The binder covers a surface of the target, a peptidase dimerization domain-containing protein from Hyphomicrobiales, that comprises an exposed strand edge, a neighbouring helix and the largely hydrophobic face between them. The structures and outcomes described here reflect how a structure prediction model sees the interface, and none comes from an experiment.

Target sequence: RAHKGKAAARLTVRGRSGHSSRPDQGLNAIHAITDVLACARAEAEQLASGPFEHVFEPPYSSLQVGTLKGGQAVNIIPDSCEAEFEAVACTHLTLPT

Starting design, a 67-residue minibinder: QRRRVRERESGHRPTVEYRYRRSDSPFVAPLDVRLEPGVTRRQRARLVAIYGRLFDRIVAELDRYAR

Here is the predicted structure of the unmutated complex.
């Protein structure tokens, strides 16, 4: 019988805090993670194009960003942003080695 | 060193640890992967490949921000 395998992951990006009026003194962790999240979306789209295991619905492996957390206050450049992911891989249990 | 990768299996929940750290970058960005107990060897290979590709992109994006 087929079943799905799962792996969760946590990414923590650490930058440097500062007042929002002084971008020259900080490194915004939320800004830094933005393109990483876009890359995760692109990976998920690529996985959706195959390979397929048609005993599953949907029949492809997946990757989702499940949570995103960051920031302390609107006027403080965040020095930390955390994203959590889940990837699911499908495979038949009866396949030979 | 642009990235550091460490794989470790212990107990019922194998982990794969990816670490982004560079001497010329202010960012530190660990990616910690935990595999569900009972994943098959084939499933593990697929899951590790997914997160490996994601981590390569993470390295590239953070390198871009560090410039």
């Amino acid at each position: 019988r087929a079943h799905k395998g799962k792996a969760a992951a946590r990414l923590t990006v650490r930058g440097r805090s500062g007042h929002s009026s002084r971008p020259d003194q900080g490194l915004n962790a939320i800004h830094a993670i933005t393109d990483v999240l876009a890359c995760a979306r692109a990976e998920a789209e690529q996985l959706a194009s195959g390979p397929f295991e048609h005993v599953f619905e949907p029949p492809y492996s997946s990757l989702q960003v499940g949570t995103l957390k960051g920031g302390q206050a609107v006027n403080i450049i965040p020095d930390s942003c955390e994203a959590e992911f889940e990837a699911v891989a499908c495979t038949h249990l009866t396949l030979p080695t | 060193q642009r990235r550091r990768v460490r794989e470790r299996e212990s107990g019922h929940r194998p982990t794969v640890e990816y670490r982004y750290r560079r001497s010329d970058s202010p960012f530190v960005a660990p990616l910690d992967v935990r595999l569900e107990p009972g994943v098959t060897r084939r499933q593990r290979a697929r899951l590790v490949a997914i997160y490996g590709r994601l981590f390569d992109r993470i390295v590239a994006e953070l390198d871009r921000y560090a410039r």

In the starting complex, the binder's third strand and its flanking loops pair through backbone hydrogen bonds with target Lys6, Ala8, Arg10, Thr12 and Arg14. The binder's helix lies across target Ala7, Ala9, Leu11 and Phe85 to Ala89, and along the target helix that carries Asp35 and Glu43.

## Mutant 1: R46E

R46E is expected to leave affinity about the same. In the binder's helix, Arg46 rests against target Ala89 and hydrogen bonds to the backbone of target Cys90. Glutamate keeps the Ala89 contact, touches target Thr91 and bonds to target Ser61 instead. Exchanging one polar partner for another may explain why the charge reversal is tolerated. The starting design remains the current lead.

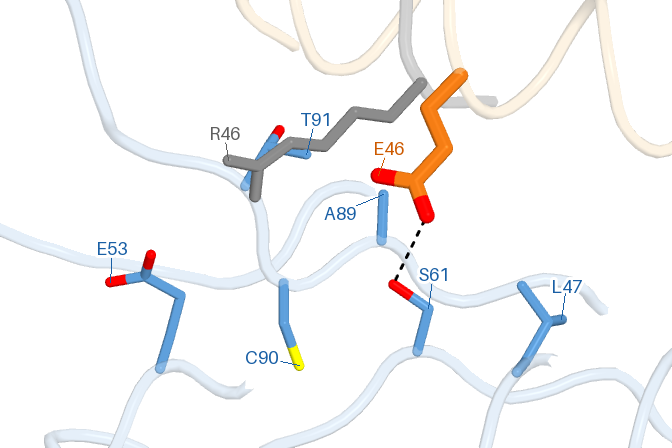
R46E near target Ser61, Ala89, Cys90 and Thr91, with the old side chain in gray, the new one in orange and target residues in blue. Dashes in these pictures mark polar contacts in a single prediction; some don't hold up in repeat predictions, and the text doesn't count them.

## Mutant 2: P30V and R34E

With P30V and R34E, the modelled interaction gets stronger. Both strand positions keep their backbone bonds, to target Thr12 and Ala8 respectively. Proline's packing against Thr12 disappears, while binder Leu31 gains contact with target Ala9 and Phe85. Valine suits a strand better than proline, and glutamate may suit a target strand bearing lysine and arginine, but their contributions cannot be separated. Both replacements enter the current lead.

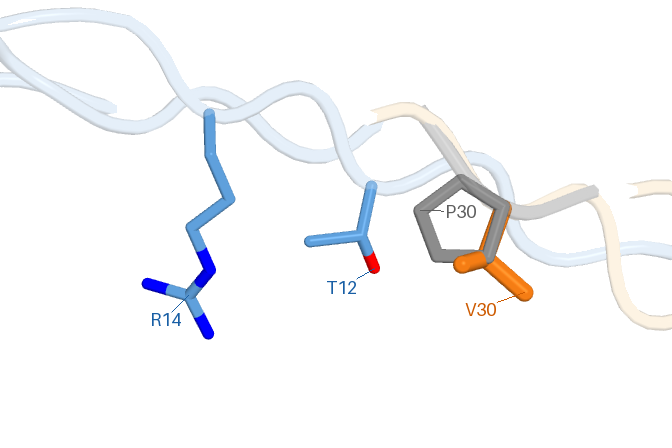
P30V beside target Thr12 and Arg14.

## Mutant 3: V33S and R42V

The V33S and R42V mutant is inferior by the score. Serine still meets target Ala9 from the binder's strand, but offers less nonpolar surface than valine. In the binder's helix, Arg42 lies against target His92, whereas the short valine only grazes target Thr91. Either change could account for the decline, and neither is kept.

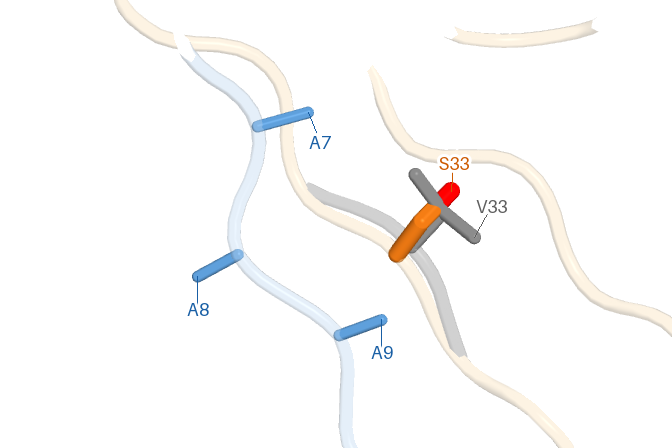
V33S with target Ala7, Ala8 and Ala9.

## Mutant 4: D32Q

D32Q is expected neither to help nor to hurt. Glutamine preserves this strand position's backbone bond to target Arg10, although binder Phe27 and Leu31 lose some packing. The starting design's salt bridge between binder Asp32 and target Arg10 is already absent from the current lead, so the charge may have little to contribute. Aspartate stays.

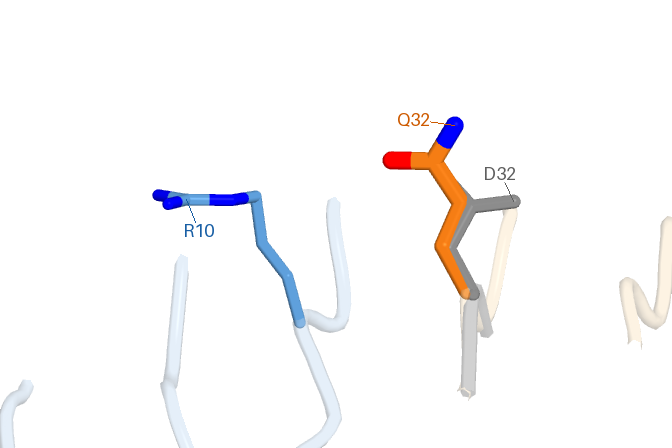
D32Q opposite target Arg10.

## Mutant 5: L31W

L31W is expected to reduce affinity. Tryptophan meets the same target residues as leucine, namely Ala9, Leu11 and Phe85, and binder Glu61 shifts its packing from target Asp35 to Ala32. The contacts do not clearly explain the loss, though a large, rigid ring may fit this hydrophobic patch less comfortably. The current lead keeps leucine.

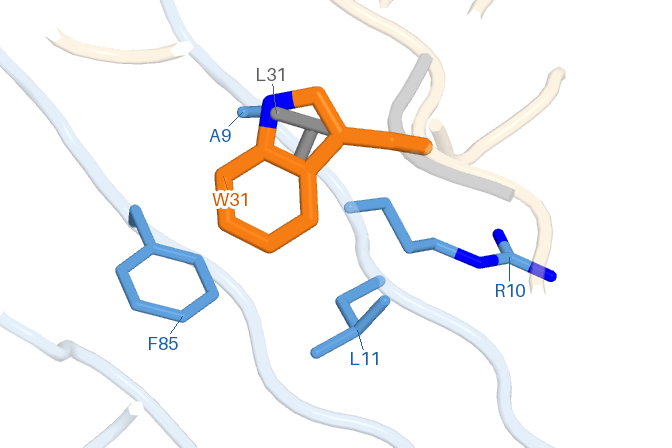
L31W against target Ala9, Leu11 and Phe85.

## Mutant 6: V30L and V33L

The modelled interaction gets weaker with V30L and V33L. The backbone bond to target Thr12 and the contact with target Ala9 survive at the respective positions, but binder Leu31, between them, loses target Ala9 and Phe85. Leucine has a lower strand preference than the beta-branched valine, so one or both replacements may unsettle this segment. Both valines are retained.

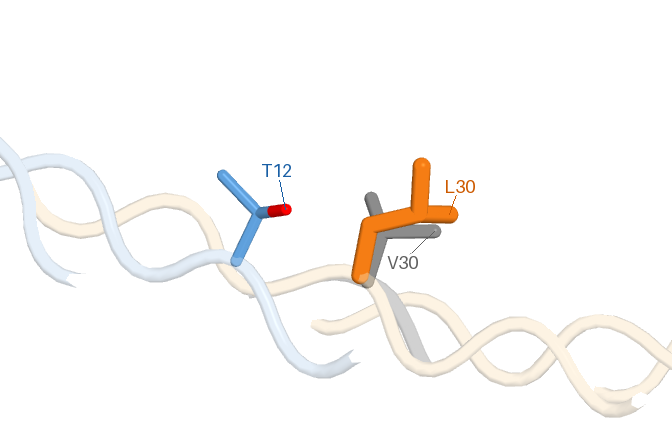
V30L beside target Thr12.

## Mutant 7: R46N

By the score, R46N is level with the current lead. Arginine here touches target Ala89 and Thr91. Asparagine touches target Ala89 and Leu93, and hydrogen bonds to target Ser61 and the backbone of Cys90 and His92. The added bonds bring no clear benefit, perhaps because they merely replace bonds to water, and the replacement is not adopted.

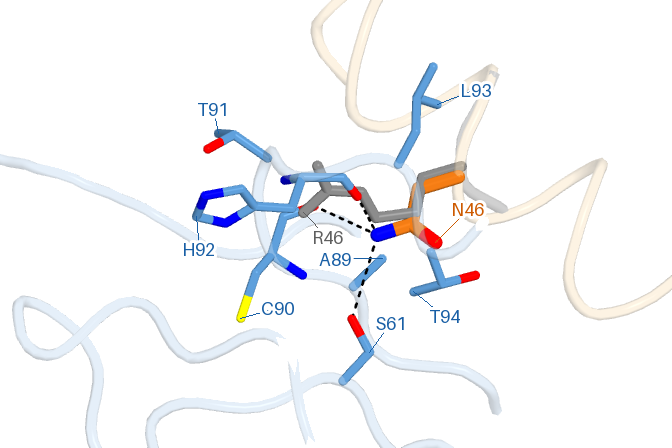
R46N among target Ser61 and Ala89 to Thr94.

## Mutant 8: L31H and L47S

Together, L31H and L47S are expected to reduce affinity greatly. Histidine keeps target Ala9 and Leu11 but loses Phe85. From the binder's helix, Leu47 spans target Lys6, Ala7, Ala87, Val88 and Ala89, while serine only brushes Ala7 and Ala89. Making two hydrophobic sites more polar probably removes much favorable burial, though each site's share is unknown. The current lead is unchanged.

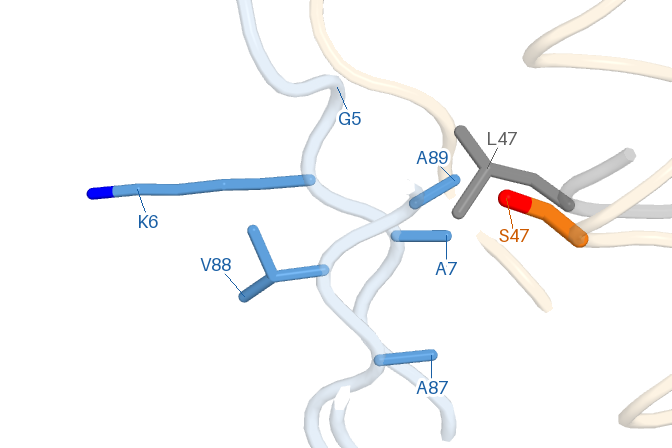
L47S facing target Gly5 to Ala7 and Ala87 to Ala89.

## Mutant 9: L31Y and R46I

The combination of L31Y and R46I is expected to hurt. Tyrosine retains leucine's contacts with target Ala9, Leu11 and Phe85, while isoleucine keeps target Ala89 but loses Thr91. The result resembles that of L31W and is consistent with a poor fit for rings at binder position 31, but isoleucine may also contribute. Neither replacement is carried forward.

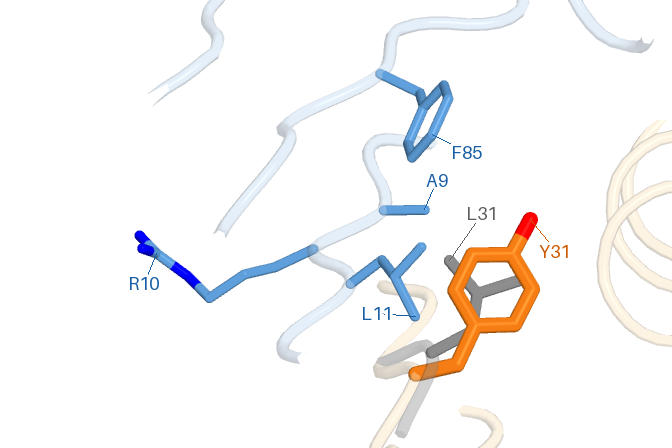
L31Y with target Ala9, Leu11 and Phe85.

## Mutant 10: P26A and Y51R

P26A with Y51R is far inferior by the score. In the binder's loop, Pro26 rests on target Leu27, whereas alanine makes only glancing contacts. In the binder's helix, Tyr51 bonds to the backbone of target Ala7 and Ala87 and nestles among those residues and Ala9, Leu63 and Phe85. Arginine holds no lasting contact, and binder Phe27 and Leu31 also lose packing. The missing tyrosine is the likelier cause, although it is not tested alone. Both replacements are dropped.

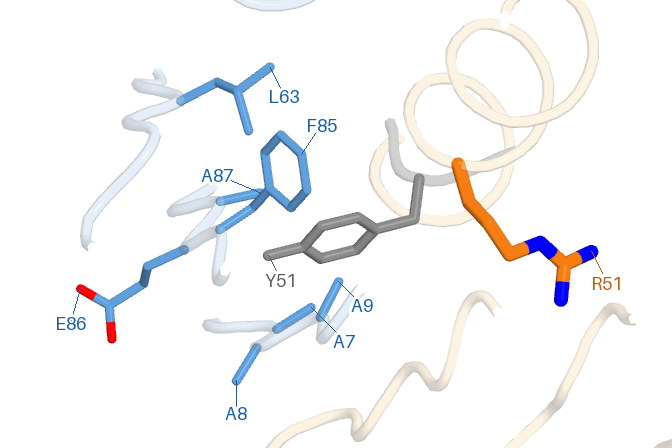
Y51R near target Ala7, Ala9, Leu63, Phe85 and Ala87.

## Mutant 11: R46K

The modelled interaction is essentially unchanged by R46K. Lysine keeps arginine's contacts with target Ala89 and Thr91 and adds a hydrogen bond to target Ser61, while binder Phe27 loses target Val13. Acidic, neutral and basic polar side chains all fare alike here, suggesting that charge matters little. The current lead keeps arginine.

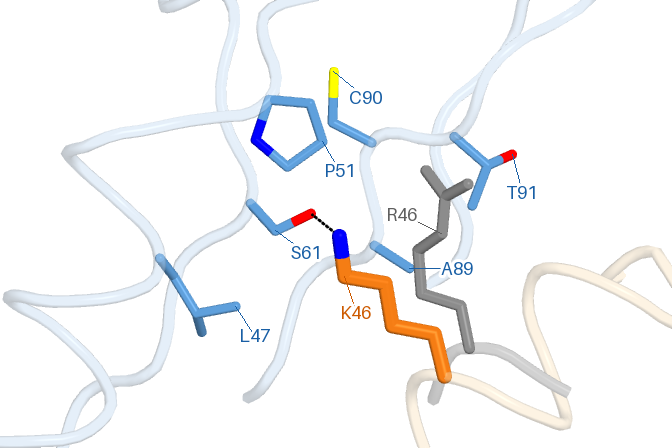
R46K with target Ser61, Ala89 and Thr91.

## Mutant 12: V28P

V28P is expected to enhance affinity. In the loop before the binder's pairing strand, proline keeps the backbone bond to target Arg14 and also lies against that residue. Binder Phe27, Arg53 and Arg57 gain contact with target Asn28, Glu43 and Ala42 respectively, while binder Tyr65 loses target Ala32. The ring may both add packing and hold the loop in a suitable shape. This mutant becomes the current lead.

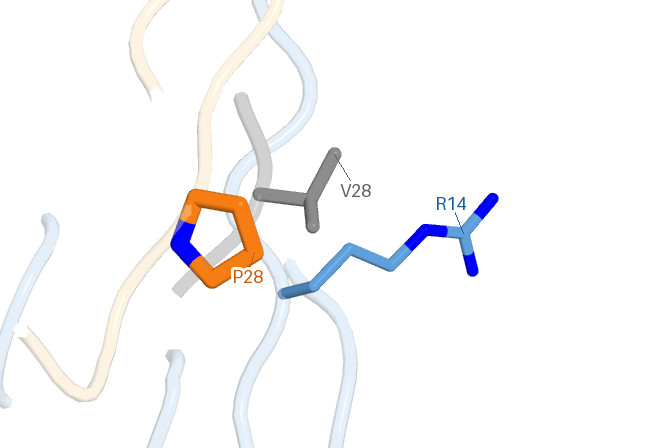
V28P next to target Arg14.

## Mutant 13: F27Y

No appreciable change in affinity is expected from F27Y. Tyrosine occupies the same site as the binder's loop phenylalanine, among target Val13, Gly15, Leu27, Asn28 and Ala32, and adds a hydrogen bond to the Asn28 backbone. The shared ring appears to matter more than the hydroxyl. Phenylalanine is kept.

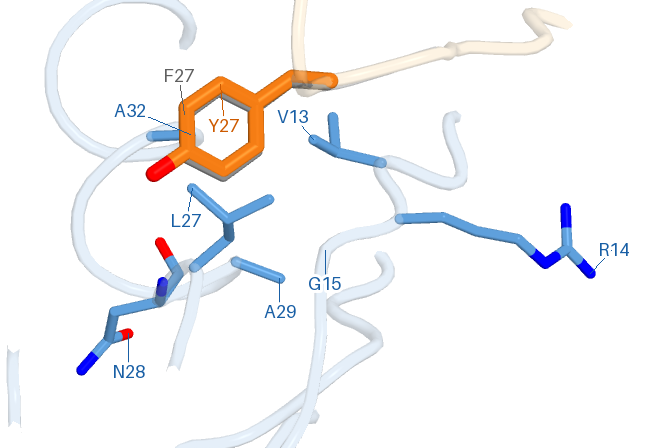
F27Y surrounded by target Val13, Gly15, Leu27, Asn28 and Ala32.

## Mutant 14: V30N and L47Y

With V30N and L47Y, the modelled interaction gets much weaker. Asparagine keeps the backbone bond to target Thr12. Tyrosine retains all of leucine's partners and adds backbone-directed hydrogen bonds to target Gly5, Lys6 and Ala89, while binder Gln43 loses target Gly5. These contacts do not explain so large a decline. Crowding by tyrosine or asparagine's low strand preference could be responsible, and neither replacement is retained.

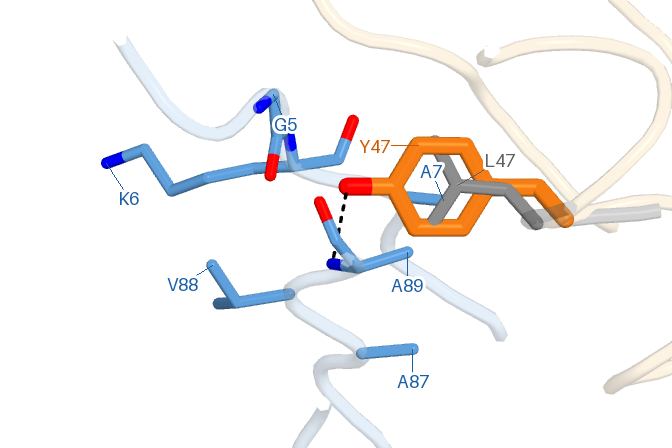
L47Y against target Gly5 to Ala7 and Ala87 to Ala89.

## Mutant 15: E17R

E17R is superior by the score. The position lies in the binder's second strand, and neither side chain makes sustained contact with the target. Elsewhere, binder Leu62 gains packing against target Val13, Ala32 and Val36, while binder Pro26, Phe27 and Ala29 lose some contact. The effect is presumably indirect, perhaps through a change in how the helix sits. Arg17 joins the current lead.

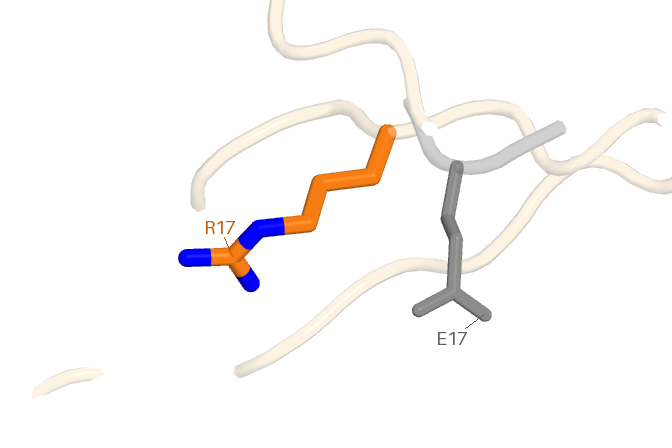
E17R with the old binder laid onto the new pose and no target residue close enough to be drawn.

## Mutant 16: F27V

F27V is expected to hurt. Phenylalanine reaches from the binder's loop to target Val13, Gly15, Leu27 and Ala32, but valine reaches only Leu27. Since tyrosine is tolerated, the site appears to need the size and reach of an aromatic ring. The current lead stands.

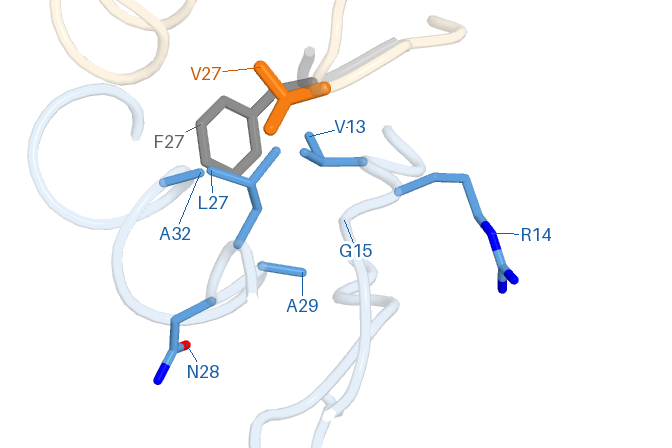
F27V near target Val13, Gly15, Leu27 and Ala32.

## Mutant 17: L35N and E61A

A large reduction in affinity is expected from L35N with E61A. Leu35, in the binder's strand, covers target Ala7, whereas asparagine only skims target Lys6 and Ala7. Binder Glu36 also loses one hydrogen bond to the target Lys6 backbone, and binder Leu47 and Leu62 lose some packing. Alanine at 61 still touches target Asp35 and removes a close approach of negative charges, which should be favorable in itself. The lost leucine is therefore the more plausible cause, though unproven. Neither replacement is kept.

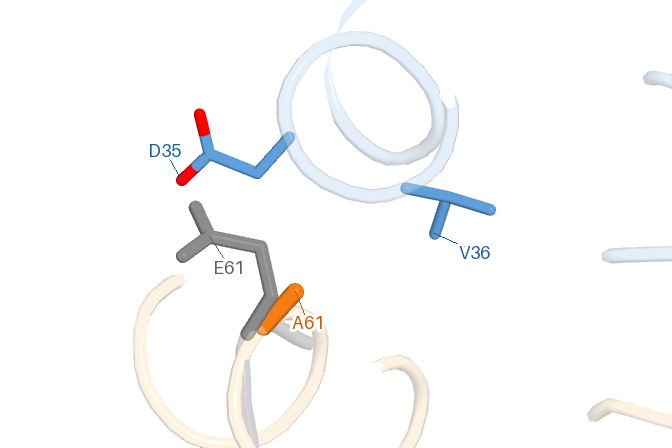
E61A beside target Asp35 and Val36.

## Mutant 18: E36F

E36F makes the modelled interaction weaker. Just beyond the binder's strand, phenylalanine keeps the main-chain pairing with target Lys6 and extends its packing to target Ala7 and Ala8, but lacks glutamate's additional bond to the Lys6 backbone. Binder Val33 and Leu62 also lose contacts. The added nonpolar surface apparently fails to offset these losses, so glutamate stays.

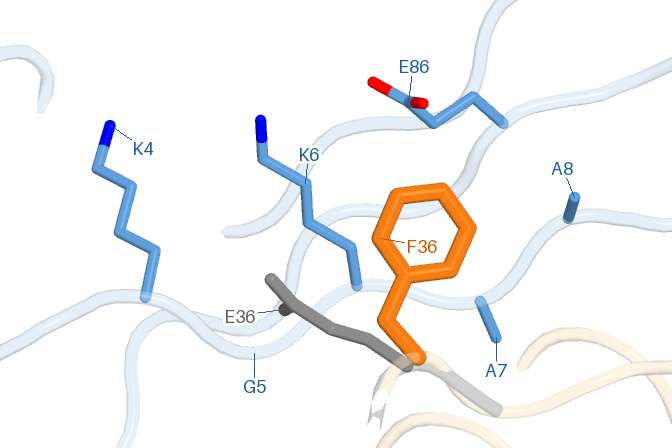
E36F alongside target Lys6, Ala7 and Ala8.

## The resulting design

The best design is mutant 15, which carries E17R, V28P, P30V and R34E. It is far superior to the starting design by the score, and its interface is predicted with confidence.

Final sequence: QRRRVRERESGHRPTVRYRYRRSDSPFPAVLDVELEPGVTRRQRARLVAIYGRLFDRIVAELDRYAR

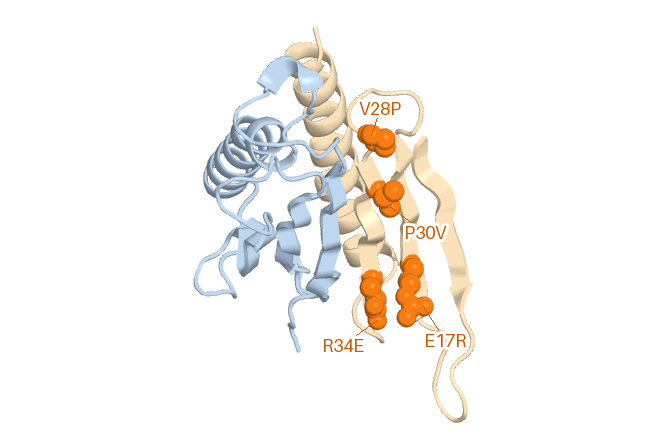
The final complex, with the target in pale blue, the binder in pale orange and the side chains that differ from the start as orange spheres.

## What the predictions favor

The predictions favor a binder that pairs its backbone with the target strand from Lys6 to Arg14 and covers the adjacent hydrophobic face. Along this edge, single replacements support an aromatic ring at binder position 27, proline at 28, leucine rather than tryptophan at 31, and glutamate rather than phenylalanine at 36. Paired replacements point less directly to valine at 30 and 33, glutamate at 34 and leucine at 35.

In the binder's helix, Leu47 and Tyr51 appear to anchor the interface around target Ala7 and Phe85 to Ala89, although each is replaced only alongside another residue. Arginine at binder position 17 is favored despite lying outside the interface, and is accompanied by packing of binder Leu62 against the target. Binder position 46 accepts varied polar side chains, and 32 accepts aspartate or glutamine.

The changes to avoid are those that shrink the hydrophobic anchors, make them polar or put bulky rings in place of binder Leu31 and Leu47. Extra hydrogen bonds alone bring no predicted gain on this surface, where preserving a close nonpolar fit appears to matter more.